Scientist: The target is antibiotic biosynthesis monooxygenase from Citrobacter: MENTQLLVIAHYYSRQGMGDKVNEELRLLAQASRQEPENIAYEFFRSTEDGDRFVIIETYRCEQGLEIHRQTEHFQRIGVGIINPLLERKEVKSFLTHADAPRS

The starting nanobody is: QVQLVESGGALVQPGGSLRLSCAASGFSVSDYDMSWYRQAPGKEREWVAAITKKGGTKSYEDSVKGRFTISRDDARNTVYLQMNSLKPEDTAVYYCARLDNNGYTIRTYWGQGTQVTVSS

Predicted structure:
């Protein structure tokens, strides 16, 4: 399990016209998620072709990182309590990966 | 069979109050995230308030914070929306919804709606 990380790719499909609100809440969720001990990265991207569509790319230090993330206060409040009601659909996939080479 | 039946919509003057009810059958309201939405004529359906399963964390759209309160009565299997200080812009059909979230996908089950009209 050394050097194994968890890559998470989530597709969010906002309800029609809700993209701006989802974007606002994703900014807040990302900021809080990056403070989690197991989080390596939390980035989200808005489609240039459909302002209601988002992709979130998350990387965690261990396989349990996603479940730990889901148990946090910020995920339950923002992710579950605010964002989920604004989504028509979502699709979340996770992959075990090997750690990247050191930056420098 | 999953059913959601909203009631309590009425014509009311600005500043008034209403309490909407969402009677559920086929499931327990405490086991699911429940939400209220509204749709004014010619507009998109917008989220109003949510209450999460179990712990019951409540959340509200900015324009209704401090005026609306979502709640749940497990014994009556009913979700409520208490609406105070109503404004003309609150005029809409109000929908109750159950959100099925397994962490990987979401599905929404809608009620039929109840009309709220705020006018002088």
């Amino acid at each position: 399990m050394e050097n194994t990380q968890l890559l998470v790719i989530a597709h969010y499909y906002s309800r029609q016209g809700m993209g701006d609100k989802v974007n606002e809440e994703l900014r807040l969720l990302a900021q809080a998620s990056r403070q989690e001990p197991e989080n390596i990265a939390y980035e989200f991207f808005r489609s240039t072709e459909d302002g209601d569509r988002f992709v979130i790319i998350e990387t965690y230090r261990c396989e349990q990182g996603l479940e730990i993330h889901r148990q946090t206060e910020h995920f339950q409040r923002i992710g579950v309590g605010i964002i989920n009601p604004l989504l028509e659909r979502k699709e979340v996939k996770s992959f075990l990966t090997h750690a990247d080479a050191p930056r420098s | 069979q999953v059913q959601l039946v909203e009631s309590g919509g009425a014509l009311v003057q600005p500043g008034g109050s209403l309490r909407l009810s969402c009677a559920a059958s086929g499931f327990s309201v405490s086991d699911y995230d429940m939400s209220w939405y509204r749709q004014a004529p010619g507009k998109e359906r917008e989220w109003v308030a949510a209450i999460t399963k179990k712990g019951g964390t409540k959340s509200y759209e900015d324009s209704v914070k401090g005026r609306f309160t979502i709640s749940r009565d497990d014994a009556r299997n009913t979700v409520y929306l208490q609406m105070n200080s109503l404004k003309p812009e609150d005029t809409a059909v109000y929908y109750c919804a159950r959100l099925d979230n397994n962490g990987y996908t979401i599905r929404t089950y809608w009620g039929q709606g109840t009309q709220v009209t705020v006018s002088s």

Where do they meet?

Colleague: Structures and binding changes alike are computed here, not measured in a lab. Numbering is sequential along each chain, with no antibody scheme. The target's site spans a helical stretch from Arg70 to Leu86, a strand bearing Lys90 and Val92, and loop residues Arg15 and Gln16. The nanobody's framework residues Tyr37 and Trp47 lie against target Pro85, its CDR2 faces the helical stretch, and its CDR3 reaches the strand.

Scientist: What happens in the first step, G103L/Y104F in CDR3?

Colleague: The modelled interface deteriorates sharply, and the nanobody cannot be placed reliably. In the starting design, the Gly103 backbone hydrogen-bonds to target Arg70, while Tyr104 rests against target Val92 and pairs with it backbone to backbone. Leucine adds bulk and restricts the backbone, and phenylalanine lacks the hydroxyl, but their effects cannot be separated.

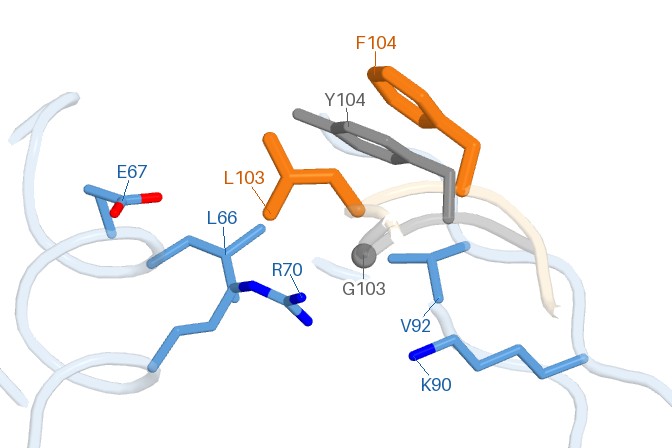
G103L/Y104F near target Arg70, Lys90 and Val92, with old side chains gray, new ones orange and target residues blue. Only one of the repeated predictions is pictured each time, with dashes for its possible hydrogen bonds; only those that persist from model to model count as bonds in the text.

Scientist: How about T52Y/T108D, in CDR2 and CDR3?

Colleague: There is a large deterioration, with no dependable binding geometry. Thr52 only grazes target Val80 and Gly81, and Thr108 hydrogen-bonds to target Arg15. Aspartate might seem a natural partner for arginine, but it may be poorly placed, or the tyrosine may be too large.

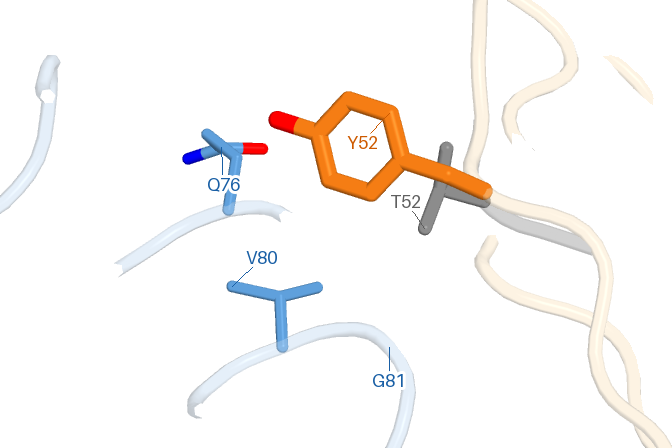
T52Y, laid onto the earlier design's pose, beside target Gln76, Val80 and Gly81.

Scientist: What does Y104R do on its own?

Colleague: The modelled interface deteriorates badly, leaving the pose uncertain. Arginine could in principle keep the backbone hydrogen bond to target Val92, so the tyrosine side chain probably matters too. A flexible, charged chain is a poor substitute for a ring lying against valine.

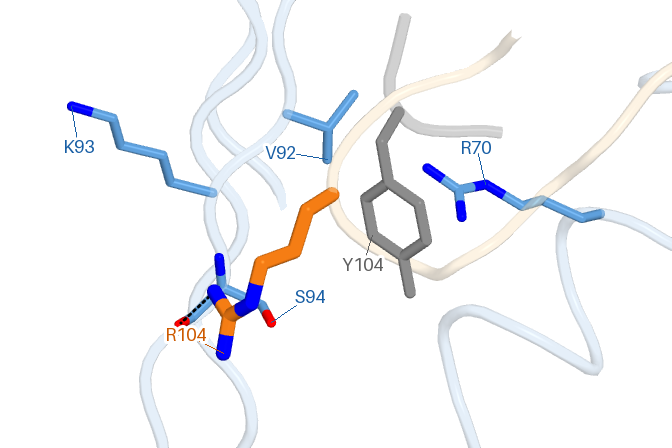
Y104R with target Arg70, Val92, Lys93 and Ser94.

Scientist: And S59K/T108R, in CDR2 and CDR3?

Colleague: This step brings a severe deterioration, and no trustworthy pose emerges. Ser59 hydrogen-bonds to the backbone of target Gly81, a close approach that lysine may not fit. Arg108 would also put positive charge near target Arg15. Either edit, or both, could be responsible.

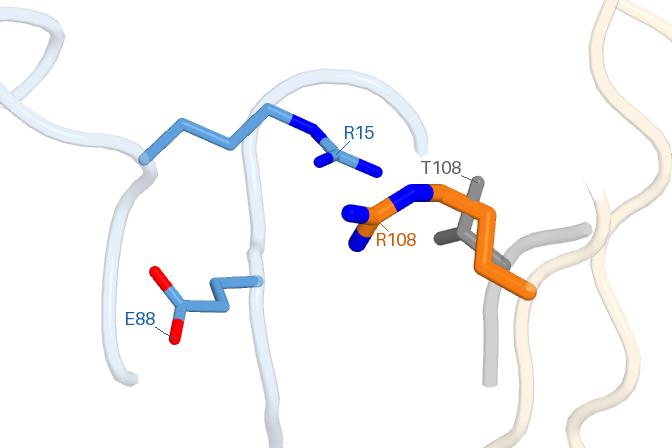
T108R, laid onto the earlier design's pose, near target Arg15 and Glu88.

Scientist: What comes of I106E in CDR3?

Colleague: The modelled interface deteriorates steeply, with no reliable placement. Ile106 nestles against target Asn84 and Lys90. Although glutamate could pair with lysine, the cost of stripping water from a charge at this close-fitting spot may outweigh that attraction.

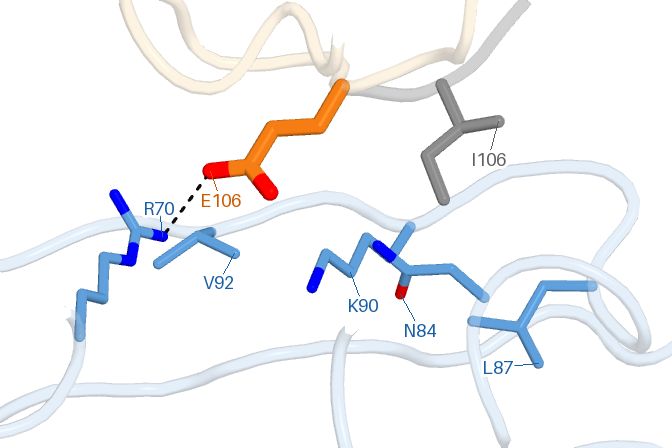
I106E among target Asn84, Leu87 and Lys90.

Scientist: And I106L at the same position?

Colleague: The modelled interface improves, making this the best design so far. Leu106 keeps the contacts with target Asn84 and Lys90 and also reaches Leu87. Leucine branches farther from the backbone than isoleucine, which may fit better. Elsewhere, binder Tyr37 gains a hydrogen bond to target Arg15, and binder Thr52 and Lys54 settle against target Val80 and Gln76, respectively.

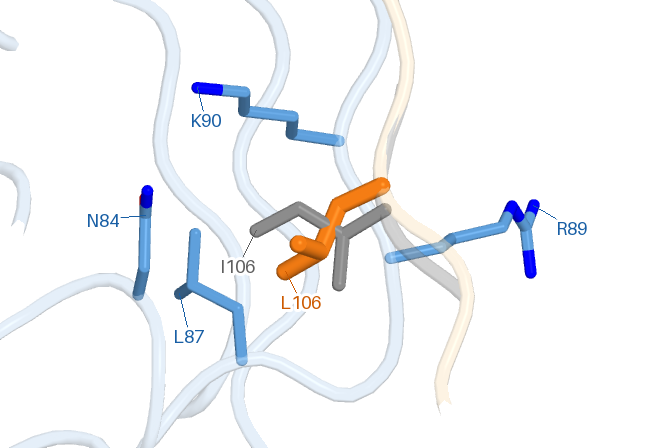
I106L with target Asn84, Leu87, Arg89 and Lys90.

Scientist: With Leu106 carried forward, what does Y104F/L106M do?

Colleague: It makes the modelled interface deteriorate greatly, and the pose becomes unclear. Phenylalanine removes the hydroxyl from the ring beside target Val92, while methionine puts a more flexible chain where leucine meets target Asn84, Leu87 and Lys90. Y104F again comes with another edit, so its own cost is unknown.

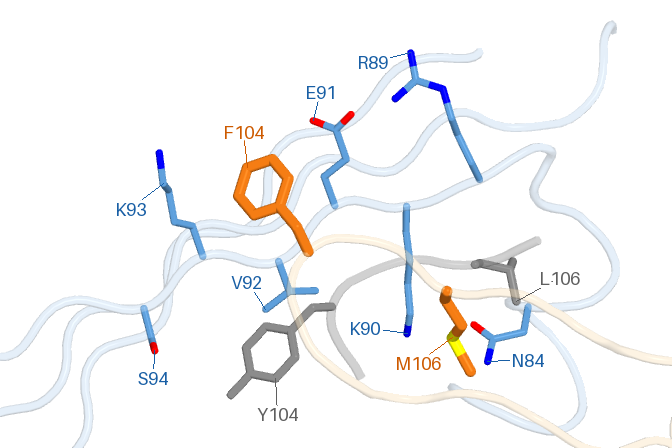
Y104F/L106M near target Asn84, Lys90 and Val92.

Scientist: How does K54I in CDR2 fare?

Colleague: The modelled interface is essentially unchanged, so lysine stays. Lys54 leans on target Gln76, whereas isoleucine only brushes it, suggesting that this contact contributes little.

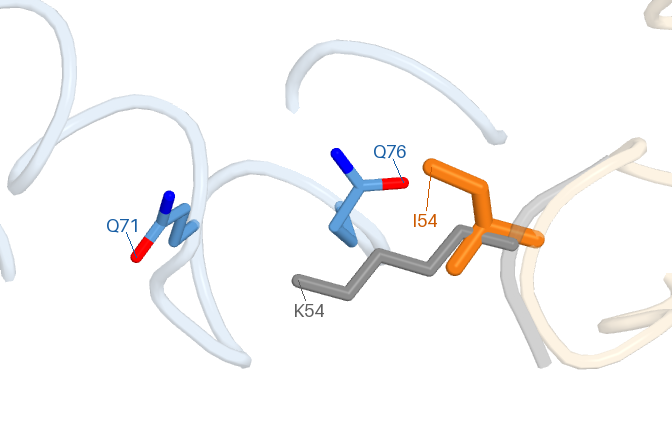
K54I beside target Gln71 and Gln76.

Scientist: What about N101Q in CDR3?

Colleague: A large deterioration follows. Asn101 hydrogen-bonds to target Lys90, but glutamine merely skims Val80, Asn84 and Lys90. Binder Trp47, Thr52 and Lys54 also lose their respective contacts with target Ile82, Val80 and Gln76. The amide is the same, so the extra length probably misplaces it and shifts the nanobody.

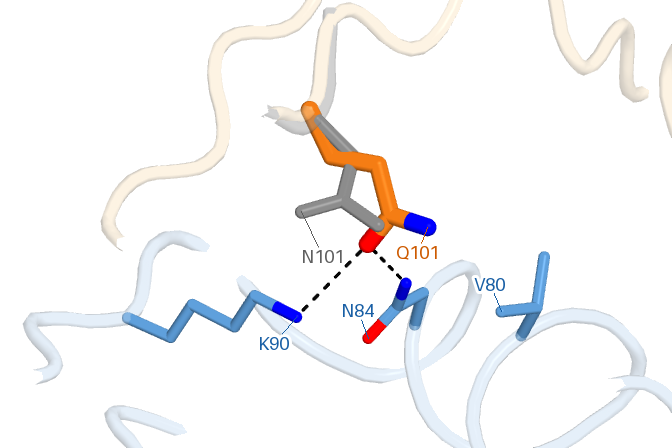
N101Q with target Val80, Asn84 and Lys90.

Scientist: What happens with G103E?

Colleague: The modelled interface deteriorates drastically, without a credible pose. Gly103 uses its backbone to engage target Arg70, and offering that arginine an opposite charge does not help. The loop may need glycine's small size or flexibility, which would also fit the step containing G103L.

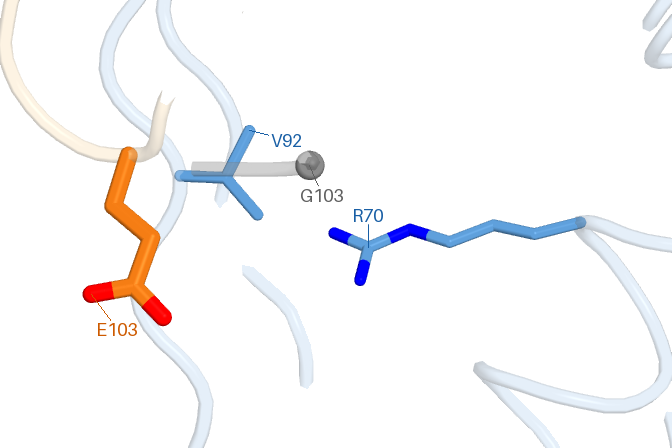
G103E, laid onto the earlier design's pose, near target Arg70 and Val92.

Scientist: And T57F in CDR2?

Colleague: Here the modelled interface improves, and Phe57 joins Leu106 in the best design so far. Threonine has no lasting contact with the target, while phenylalanine lies against its Arg77 and Gly81. The ring seems to bridge a gap to the helical surface, outweighing a lost contact between binder Trp47 and target Ile82.

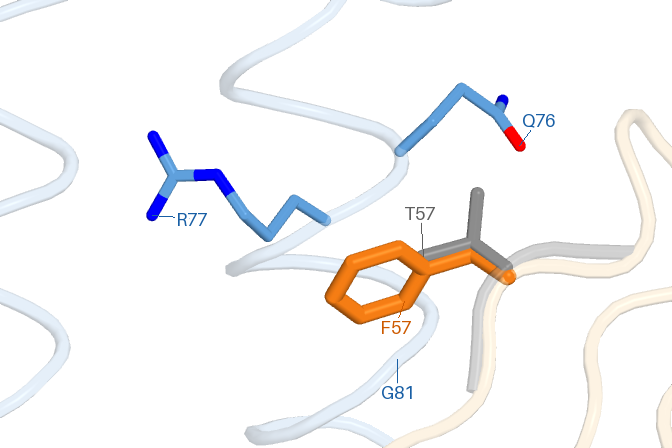
T57F beside target Gln76, Arg77 and Gly81.

Scientist: What does G55R do in the same loop?

Colleague: It leaves the modelled interface about level and is not kept. Gly55 has no stable partner, whereas arginine hydrogen-bonds to the backbone of target Gln71. Meanwhile, binder Phe57 trades target Gly81 for Gln76. The new bond may only repay the cost of immobilizing a long side chain.

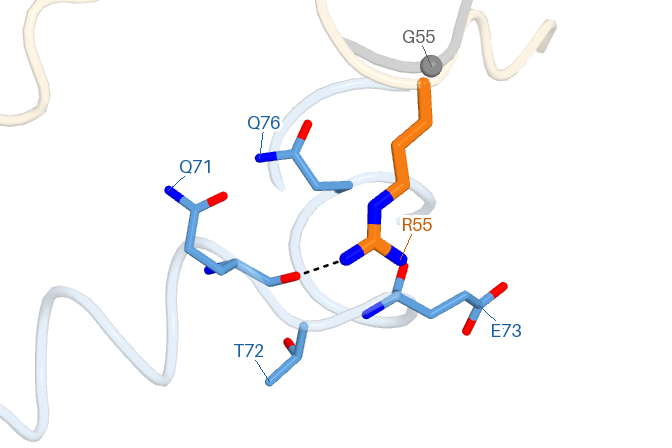
G55R near target Gln71, Thr72, Glu73 and Gln76.

Scientist: How about L99R in CDR3?

Colleague: The modelled interface deteriorates. Leu99 makes a nonpolar contact with target Pro85. Arginine instead hydrogen-bonds to the backbone of target Asn84 and Leu87, but brings its charge close to target Arg15. Binder Thr108 and Trp110 both lose hold of Arg15, and binder Phe57 leaves target Gly81. Repulsion and lost packing probably outweigh the new bonds.

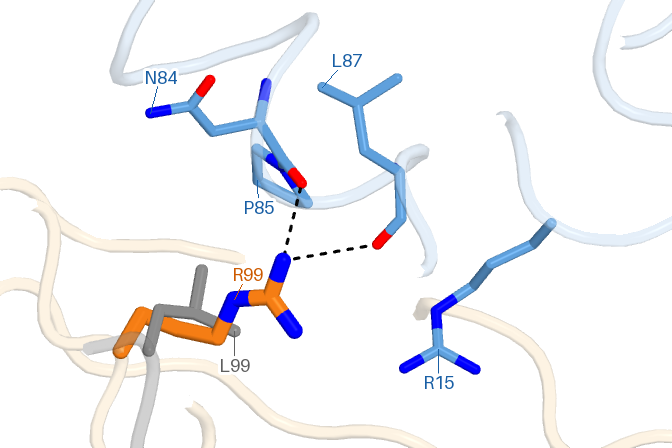
L99R with target Arg15, Asn84, Pro85 and Leu87.

Scientist: What comes of F57Y/N101D?

Colleague: The modelled interface improves, and both edits enter the best design so far. Tyr57 keeps target Arg77 and exchanges Gly81 for Glu73 and Gln76. Asp101 turns the hydrogen bond with target Lys90 into a salt bridge and hydrogen-bonds to Asn84, adding charge without adding length. Binder Asp33 now touches target Val80, while binder Thr108 loses its bond to target Arg15. This step alone cannot divide the credit.

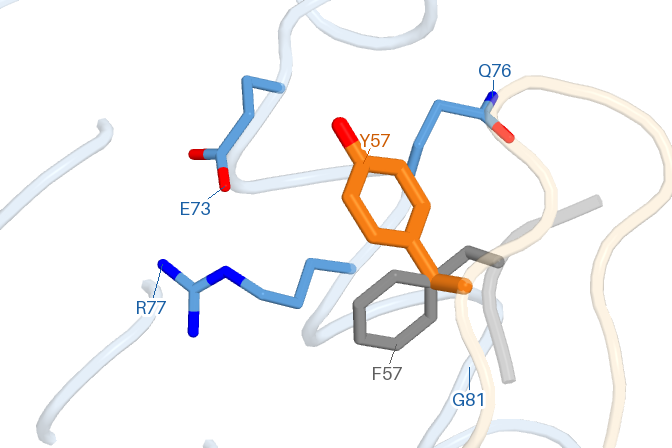
F57Y beside target Glu73, Gln76, Arg77 and Gly81.

Scientist: Then what does Y57F do with Asp101 in place?

Colleague: The modelled interface holds about steady, so Tyr57 stays. Phenylalanine loses target Glu73 but still covers Gln76 and Arg77. The hydroxyl appears dispensable, which points to N101D as the main source of the previous gain.

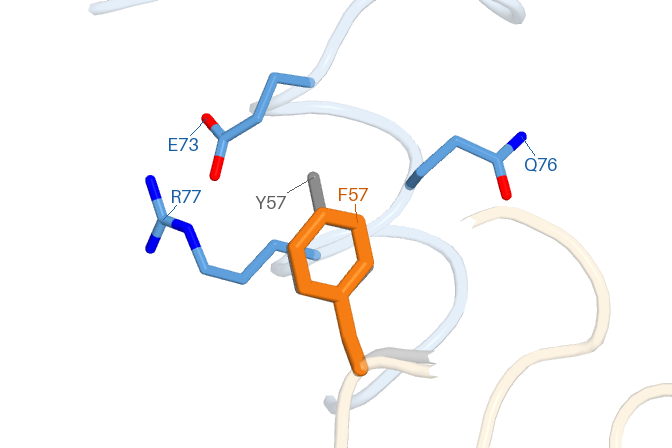
Y57F with target Glu73, Gln76 and Arg77.

Scientist: And N102D in CDR3?

Colleague: There is little change in the modelled interface, and the edit is dropped. Neither asparagine nor aspartate engages the target consistently here, so the charge presumably finds no partner.

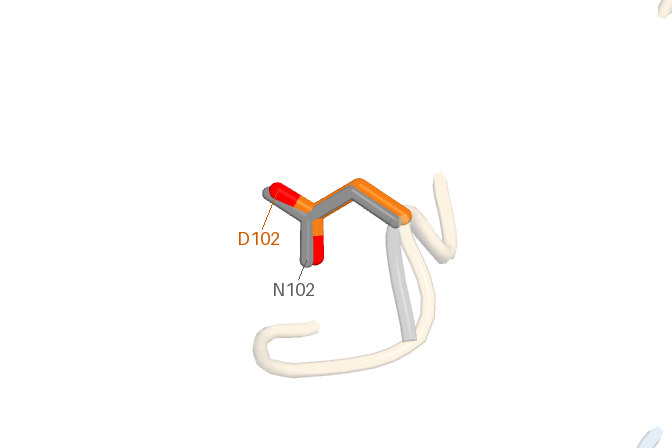
N102D, with no target residue close enough to be drawn.

Scientist: How does N102E/L106Q fare?

Colleague: The modelled interface deteriorates. Glu102, like asparagine, makes no persistent contact. Leu106 sits against target Asn84 and Lys90 in the best design so far, while glutamine keeps Lys90 and hydrogen-bonds to the backbone of Asn84 and Leu87. Those bonds may not make up for losing a nonpolar side chain, though neither edit is isolated.

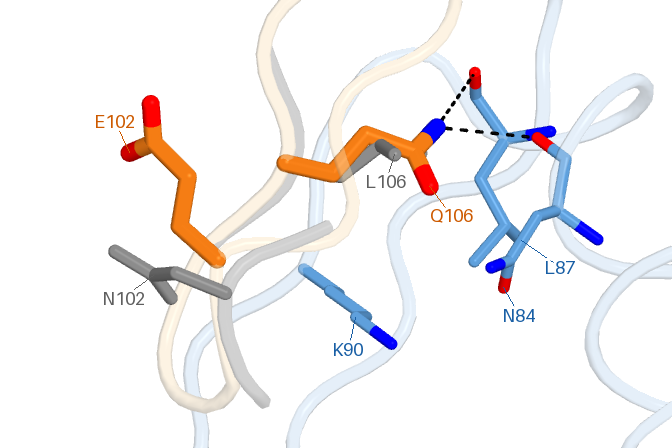
N102E/L106Q with target Asn84, Leu87 and Lys90.

Scientist: Which design ranks best overall?

Colleague: The one carrying T57Y/N101D/I106L. Its modelled interface improves greatly on the start and is predicted with confidence.

Its sequence is: QVQLVESGGALVQPGGSLRLSCAASGFSVSDYDMSWYRQAPGKEREWVAAITKKGGYKSYEDSVKGRFTISRDDARNTVYLQMNSLKPEDTAVYYCARLDDNGYTLRTYWGQGTQVTVSS

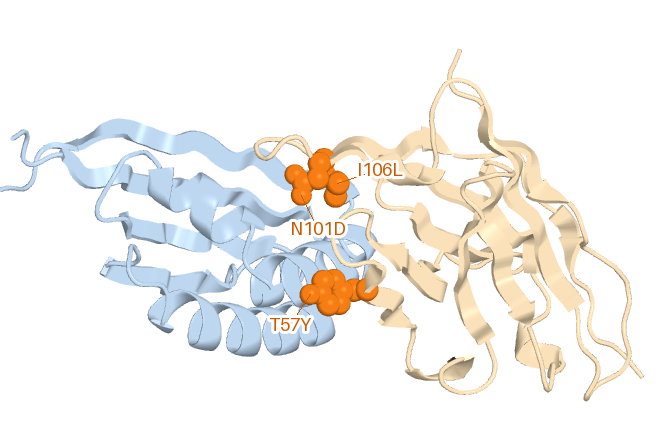
The whole final complex, with the target pale blue, the binder pale orange and the side chains changed by T57Y/N101D/I106L as orange spheres.

Scientist: What does this target want from a binder?

Colleague: The predictions favor a closely fitted CDR3: a short acidic side chain at 101 for target Lys90 and Asn84, leucine at 106 against the same pair, leucine at 99 on target Pro85, glycine at 103, and tyrosine at 104 along target Val92. In CDR2 they favor an aromatic ring at 57, either phenylalanine or tyrosine, over target Arg77.

Around these, binder Tyr37, Trp47 and Trp110 together cover target Arg15, Pro85 and Leu86, though no edit tests them. The small side chains of binder Thr52 and Ser59 meet target Val80 and Gly81, with only paired edits to argue for keeping them. Binder positions 54, 55 and 102 tolerate the single edits tried.

The predictions disfavor a longer amide at 101, glutamate at 103 or 106, probably glutamine at 106, and arginine at 99 or 104. An added hydrogen bond or a nearby opposite charge is not enough: the side chain also needs the length and shape to fit.